# Fitting a helical minibinder to a DUF4440 protein

The starting design is a 73-residue minibinder that rests two helices against a bacterial DUF4440 domain-containing protein.

Target sequence: MNTSDLELAIAKEEKLLEAMQTNNIELLDRLLHDELLFHTPDGQTVTKAMDLNNYRSGHVNWRTLTPSDRMIHQIGDNIIVAVTVEIQGNYFGQEINGKFRYLRVWKQFHDDWKVIAGSVVVISST

Starting binder: HRLFRILVRRMKRTIQRSRIVITTLIFALGFAAQNIGDDDEDEIEAIEAAMNELQRAPRRAQRMLRELEELEQ

Modelled complex:
């Protein structure tokens, strides 16, 4: 992966975290592929529509999202990202303070990159 | 003294693992709440109460651990 592709991947990842932190449904809609599948920490599969509804619901409020330990591999038109995100927020009335390990696949479509798959696990929680 | 320290360390690890499980269950309950939809506020509140109840055990265990650590001192 060259330096400009790496910088683009990091910029896309930062835009995704911004969209999540601000409940920006329009930005999430642009960054997420319509056929996205995402695994929740408990192994459930969520579609893009379900994910957007979750953020639209008002039950999810990620106040801070702090990435660390990022690994990025490019495979053709795909970028695979593994990243730990420390979250402080509120989820269905519960205060969440923990570290979560995400795996995401970004794919290039013309001049744009979209998330096509992902998963998250809980690494630690307080 | 040595055995007591080993026990305290094991209890810390158990509490940490239980918090991971409970946080995972919180997300499972949130998934269930998402499937209920916005129309049933009573069911959403019941799910949130269940989440609150799940959090009580690790909080209690953490207090007990702090008491044991004070005895180690």
């Amino acid at each position: 992966m060259n330096t400009s592709d790496l910088e683009l991947a990091i910029a896309k990842e930062e835009k995704l975290l911004e969209a999540m932190q601000t409940n920006n449904i329009e930005l999430l809609d642009r960054l997420l592929h319509d056929e996205l599948l995402f695994h929740t920490p408990d192994g459930q599969t969520v579609t893009k529509a379900m994910d957007l509804n979750n953020y639209r619901s008002g039950h999810v409020n990620w106040r801070t999202l702090t990435p660390s330990d990022r690994m990025i591999h490019q495979i053709g038109d795909n970028i695979i990202v593994a990243v730990t995100v420390e979250i402080q927020g509120n989820y269905f009335g519960q205060e969440i303070n923990g570290k979560f390990r995400y795996l995401r696949v970004w794919k290039q479509f013309h001049d744009d990159w979209k998330v096509i798959a992902g998963s998250v696990v809980v690494i630690s929680s307080t | 003294h040595r055995l007591f320290r080993i026990l305290v360390r094991r209890m810390k690890r158990t509490i940490q693992r239980s918090r991971i499980v409970i946080t995972t269950l919180i997300f499972a309950l949130g998934f269930a709440a998402q499937n209920i939809g916005d129309d049933d506020e009573d069911e959403i509140e019941a799910i949130e109460a269940a989440m609150n109840e799940l959090q009580r055990a690790p909080r209690r265990a953490q207090r007990m651990l702090r008491e044991l650590e004070e005895l180690e001192q």

Helix 1 makes most of the contact. Its R19, I20 and T23 lie along the target's C-terminal stretch, V122 to T126, while its F27 sits among target P41, W62, Y91 and F100. Helix 2 meets target F92 and Q94.

Each trial makes one replacement in the binder and compares it with the reference, the best design so far. All structures and outcomes are computed predictions, with no experimental confirmation.

## 1. R19Y

Binder R19 lies against target S125 and T126 and hydrogen-bonds to the T126 backbone. Relative to the reference, is R19Y a tighter or a looser binder?

Looser, the prediction says. The variant cannot be placed reliably, so its contacts are unknown. A rigid aromatic ring may fit poorly beside the target's tail.

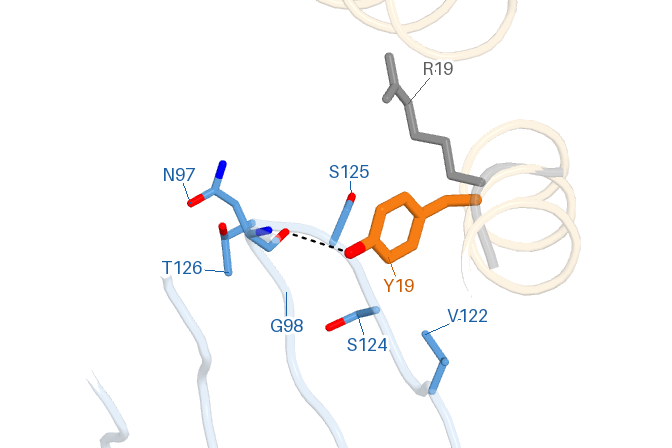
R19Y near target N97, S124, S125 and T126, with the old side chain in gray, the new one in orange and target residues in blue. These views use one predicted model apiece and draw its polar contacts as dashes; a bond that most other predictions lack is treated as absent in the text.

## 2. R19Q

Glutamine puts a shorter, neutral side chain where arginine meets target S125 and T126. Is R19Q better, worse or the same for binding?

About the same, as modelled. Q19 keeps only the S125 contact, and binder Q34 loses touch with target M50. Arginine's charge seems dispensable, but without a gain the reference stands.

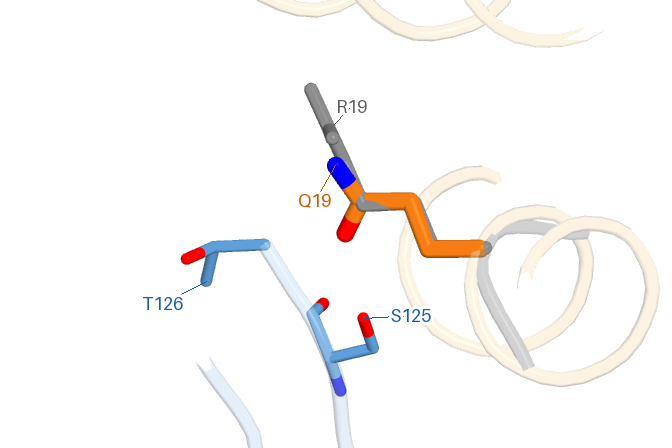
R19Q beside target S125 and T126.

## 3. M51L

On helix 2, binder M51 rests on target F92 and Q94. Could M51L give a tighter hold?

No, the predicted hold stays similar. L51 keeps Q94 but not F92. Among other shifts, binder N52 loses its hydrogen bond to Q94, while binder I26 reaches target I96. Another sizeable hydrophobic residue apparently serves here.

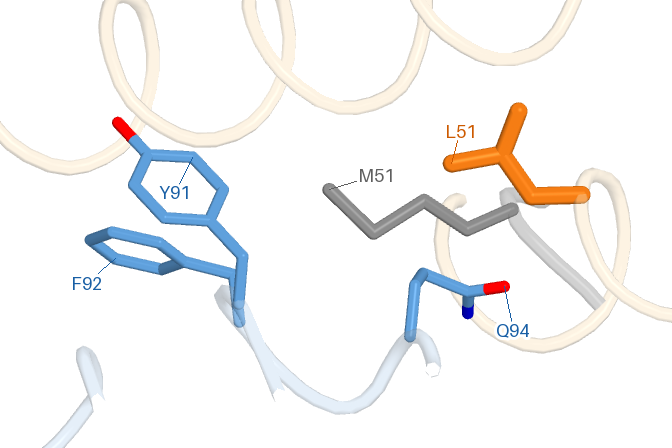
M51L with target Y91, F92 and Q94.

## 4. M51D

Aspartate brings a short, negatively charged side chain to methionine's place against target F92 and Q94. Does M51D bind more tightly or more loosely?

Far more loosely, by prediction, and no dependable bound arrangement emerges. The likely cost is trading a hydrophobic contact for a charge that prefers water.

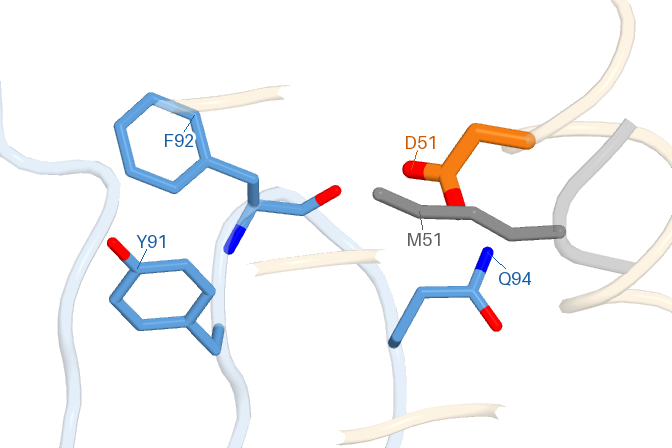
M51D with target Y91, F92 and Q94.

## 5. M51I

Isoleucine is hydrophobic, like the methionine touching target F92 and Q94, but branches near the backbone. Is M51I better, worse or the same?

Computed binding is about the same. I51 only grazes Q94, and contacts shift elsewhere, with binder F31 trading target Q44 for T40 and N54. Hydrophobic bulk may matter more than methionine's exact contacts.

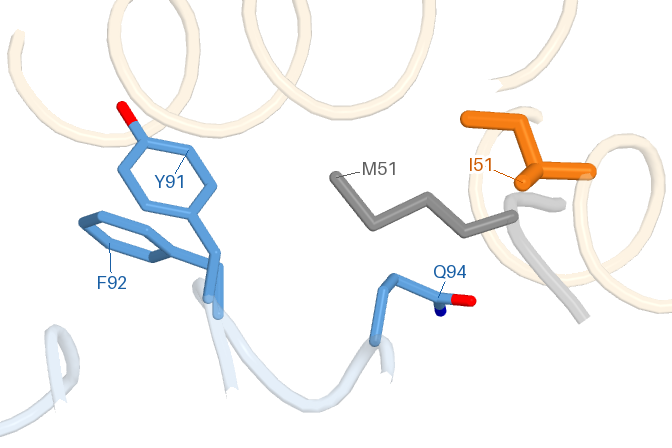
M51I with target Y91, F92 and Q94.

## 6. G30W

Binder G30, in helix 1, just brushes target Y91 and F92. Could G30W tighten the hold?

No, the predicted hold is far looser, with no trustworthy placement of the binder. Glycine probably lets the helix pass close to these rings, leaving no room for tryptophan.

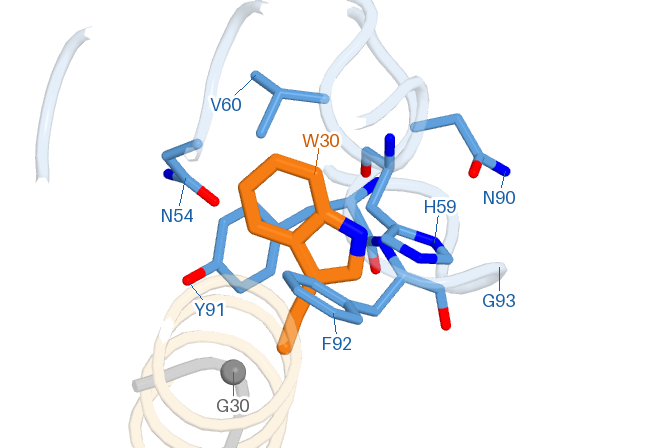
G30W laid onto the earlier design's pose, near target N54, H59, V60, Y91 and F92.

## 7. F27L

Binder F27 nestles among target P41, W62, Y91 and F100. Is F27L a tighter or a looser binder than the reference?

Neither; predicted affinity roughly matches. L27 loses W62 but keeps the other partners, and its backbone hydrogen-bonds to Y91. This hydrophobic patch does not seem to require an aromatic partner.

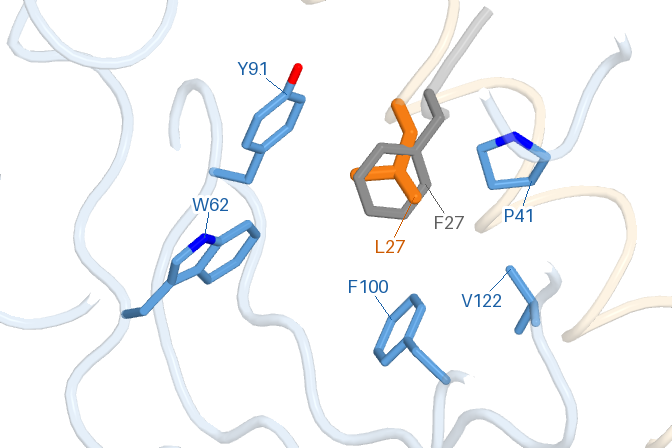
F27L among target P41, W62, Y91, F100 and V122.

## 8. R19T

Threonine offers a small polar side chain where arginine contacts target S125 and T126. Does R19T make binding better, worse or the same?

Much the same, in the prediction. T19 touches S125 and hydrogen-bonds to its backbone, while binder Q62 picks up T126. A long side chain appears unnecessary here.

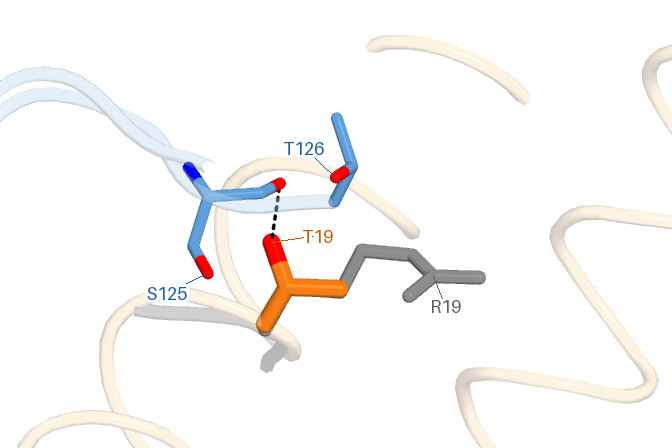
R19T beside target S125 and T126.

## 9. G30S

Serine adds just a small side chain where glycine skims target Y91 and F92. Could G30S strengthen the grip?

No, the modelled grip is looser, and how the binder sits becomes uncertain. Serine costs less than tryptophan, which is consistent with a space so narrow that even a small addition crowds it.

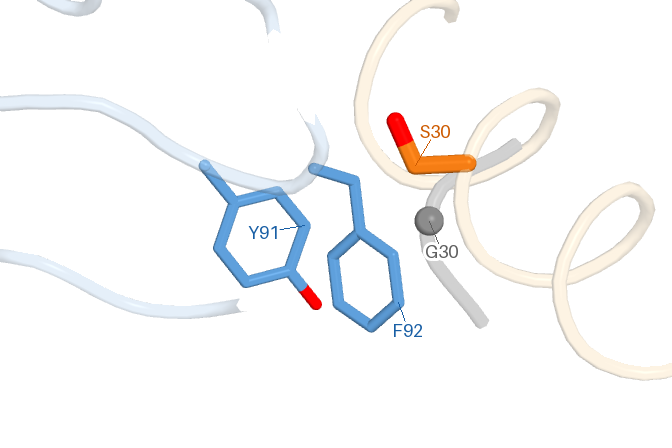
G30S beside target Y91 and F92.

## 10. P58K

Binder P58 sits in helix 2 and makes no consistent contact with the target. Is P58K tighter or looser than the reference?

Tighter, as predicted, and it becomes the new reference. K58 hydrogen-bonds to target S125 and the T126 backbone. Other hydrogen bonds appear too, including binder Q34 to target N54 and the binder's F27 backbone to target Y91, though a few packing contacts go.

Lysine may help both by reaching the target's tail and by removing a proline, which disrupts a helix's backbone hydrogen bonding. This trial cannot separate the two effects.

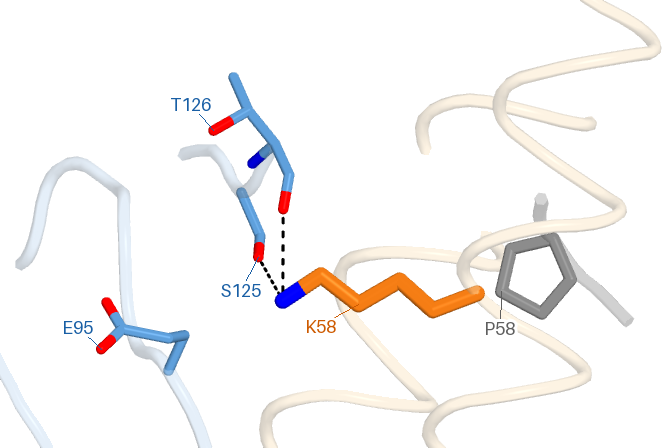
P58K with target E95, S125 and T126.

## 11. I26L

In the reference, now carrying K58, binder I26 leans on target Q94. Is I26L better, worse or the same?

Expected binding is about the same. L26 keeps Q94, as seems reasonable for a hydrophobic residue of equal size. Binder K58 loses its hydrogen bond to target S125, suggesting that this bond alone is not essential.

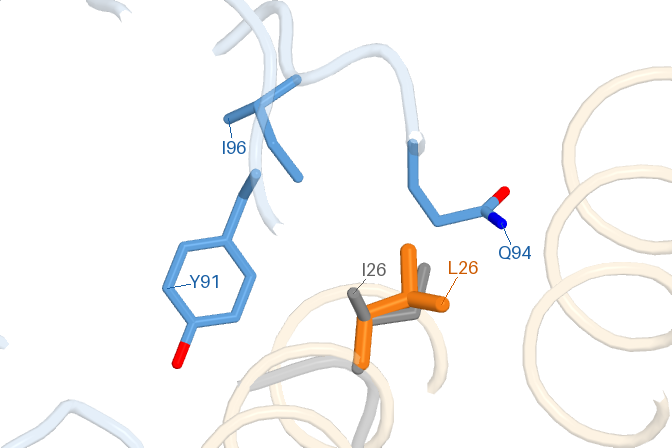
I26L with target Y91, Q94 and I96.

## 12. M51Q

Glutamine is about as long as the methionine lying on target F92 and Q94, but has a polar tip. Could M51Q give a tighter hold?

No, the computed hold is looser. Q51 keeps Q94, but both it and binder A33 lose F92. Leucine also gave up F92, without penalty on the earlier reference, so polarity is the likelier problem.

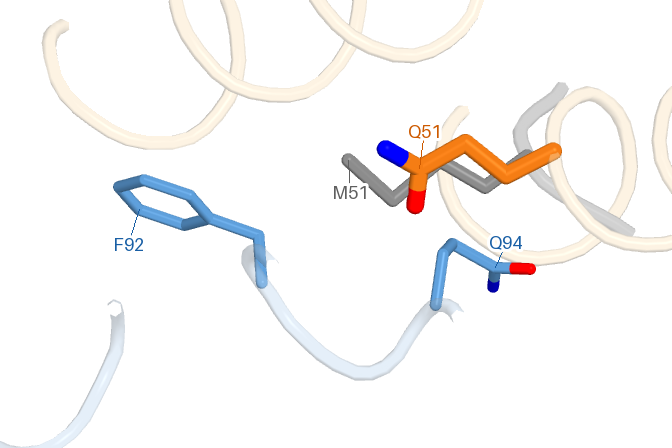
M51Q beside target F92 and Q94.

## 13. M51V

Valine keeps the position facing target F92 and Q94 hydrophobic but shrinks it. Is M51V a tighter or a looser binder?

Far looser, by prediction, with no reliable structure of the complex. Valine may be too small to fill the space. The contrast with isoleucine is sharp for one carbon, although the two were tried on different references.

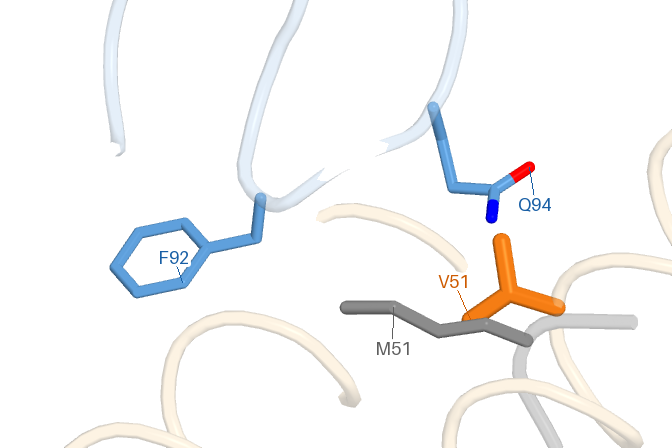
M51V beside target F92 and Q94.

## 14. T24S

Binder T24, in helix 1, touches D42 in a target loop, and serine would remove its methyl group. Is T24S better, worse or the same?

Predicted binding is worse. S24 touches target P41 instead, and binder F31 moves from target Q44 and M50 to T40 and N54. The methyl may help seat the helix against the loop. The same F31 shift was harmless with F27L, so it hardly explains the loss.

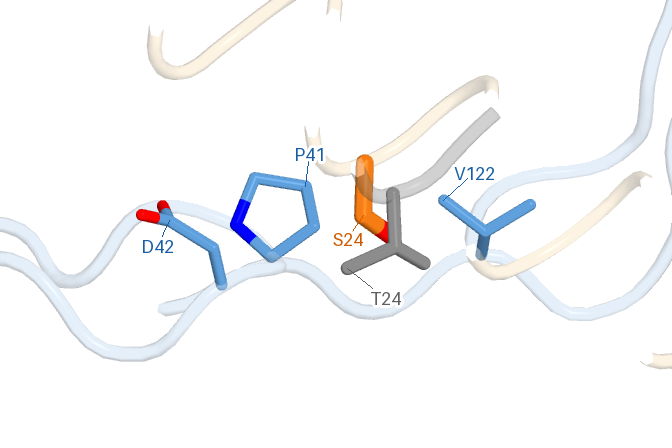
T24S with target P41, D42 and V122.

## 15. R19Y alongside K58

Binder R19 now hydrogen-bonds to the backbone of target S125 and rests on T126. Could R19Y tighten the hold in this setting?

No, the modelled hold is far looser. Y19 meets target S124 and S125 and hydrogen-bonds to the target's N97 backbone, but binder I20 loses S124 and binder T23 loses S125, hydrogen bond included. The ring seems to gain contacts at its neighbours' expense.

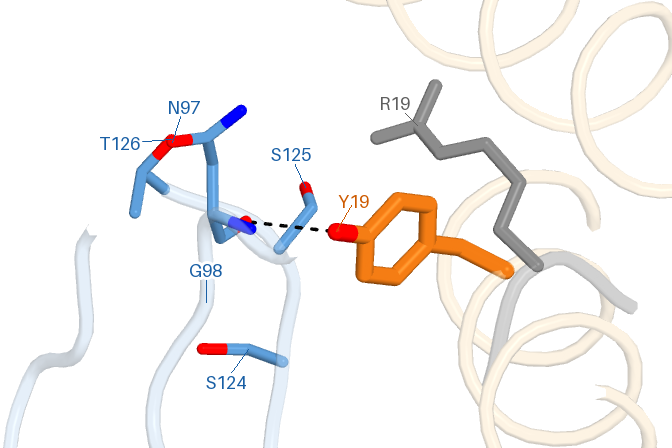
R19Y with target N97, G98, S124, S125 and T126.

## 16. R19Q alongside K58

Glutamine again replaces the arginine that contacts target S125 and T126. Relative to this reference, is R19Q tighter or looser?

Tighter, in the prediction, and the replacement is carried forward. Q19 only lightly touches the tail, while binder K58 gains packing against T126. Since R19Q was neutral before, a plausible reading is that arginine crowds or repels the lysine, and glutamine relieves this.

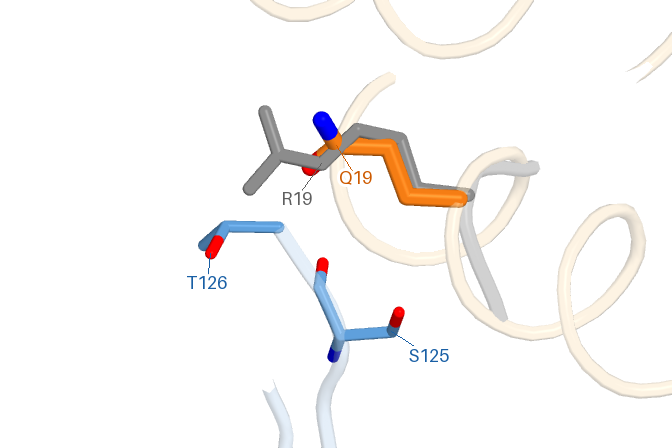
R19Q beside target S125 and T126.

## 17. N35Q

Binder N35, in helix 1, makes glancing contact with target M50. Is N35Q better, worse or the same as the reference carrying Q19 and K58?

Computed binding is better, and the replacement is kept. Q35 still only grazes M50, so the contacts do not explain the gain. Glutamine's greater preference for helices may contribute.

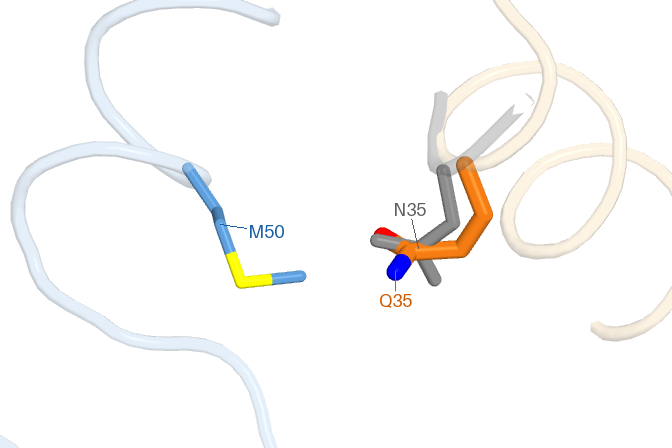
N35Q beside target M50.

## The best design

The best design is R19Q/N35Q/P58K, predicted to bind far better than the start, with a confidently modelled interface.

Final binder: HRLFRILVRRMKRTIQRSQIVITTLIFALGFAAQQIGDDDEDEIEAIEAAMNELQRAKRRAQRMLRELEELEQ

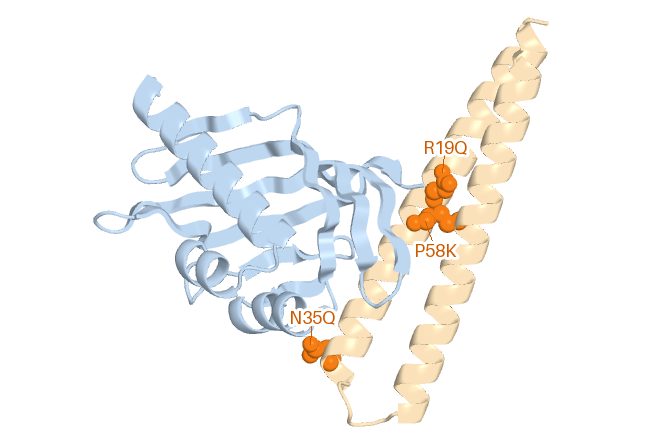
The whole final complex, with the target in pale blue, the binder in pale orange and side chains that differ from the start as orange spheres.

## What this target wants from a binder

The predictions favor a closely seated helix 1 with hydrophobic anchors: binder I20 on target V122 to S124, binder F27 among target P41, W62, Y91 and F100, and binder F31 on target Q44, V46 and M50. Binder positions 20 and 31 were never varied, while 26 and 27 both accept leucine. Threonine is favored over serine at 24, glycine over serine or tryptophan at 30, and glutamine over asparagine at 35.

On helix 2, they favor a sizeable hydrophobic residue at binder position 51, facing target F92 and Q94. Methionine, leucine and isoleucine serve, whereas glutamine and especially aspartate or valine are best avoided.

At the target's tail, they favor lysine over proline at binder position 58, paired with a neutral glutamine at 19, where bulky tyrosine fares poorly. Both positions reach target S125 and T126, so their side chains are best chosen together.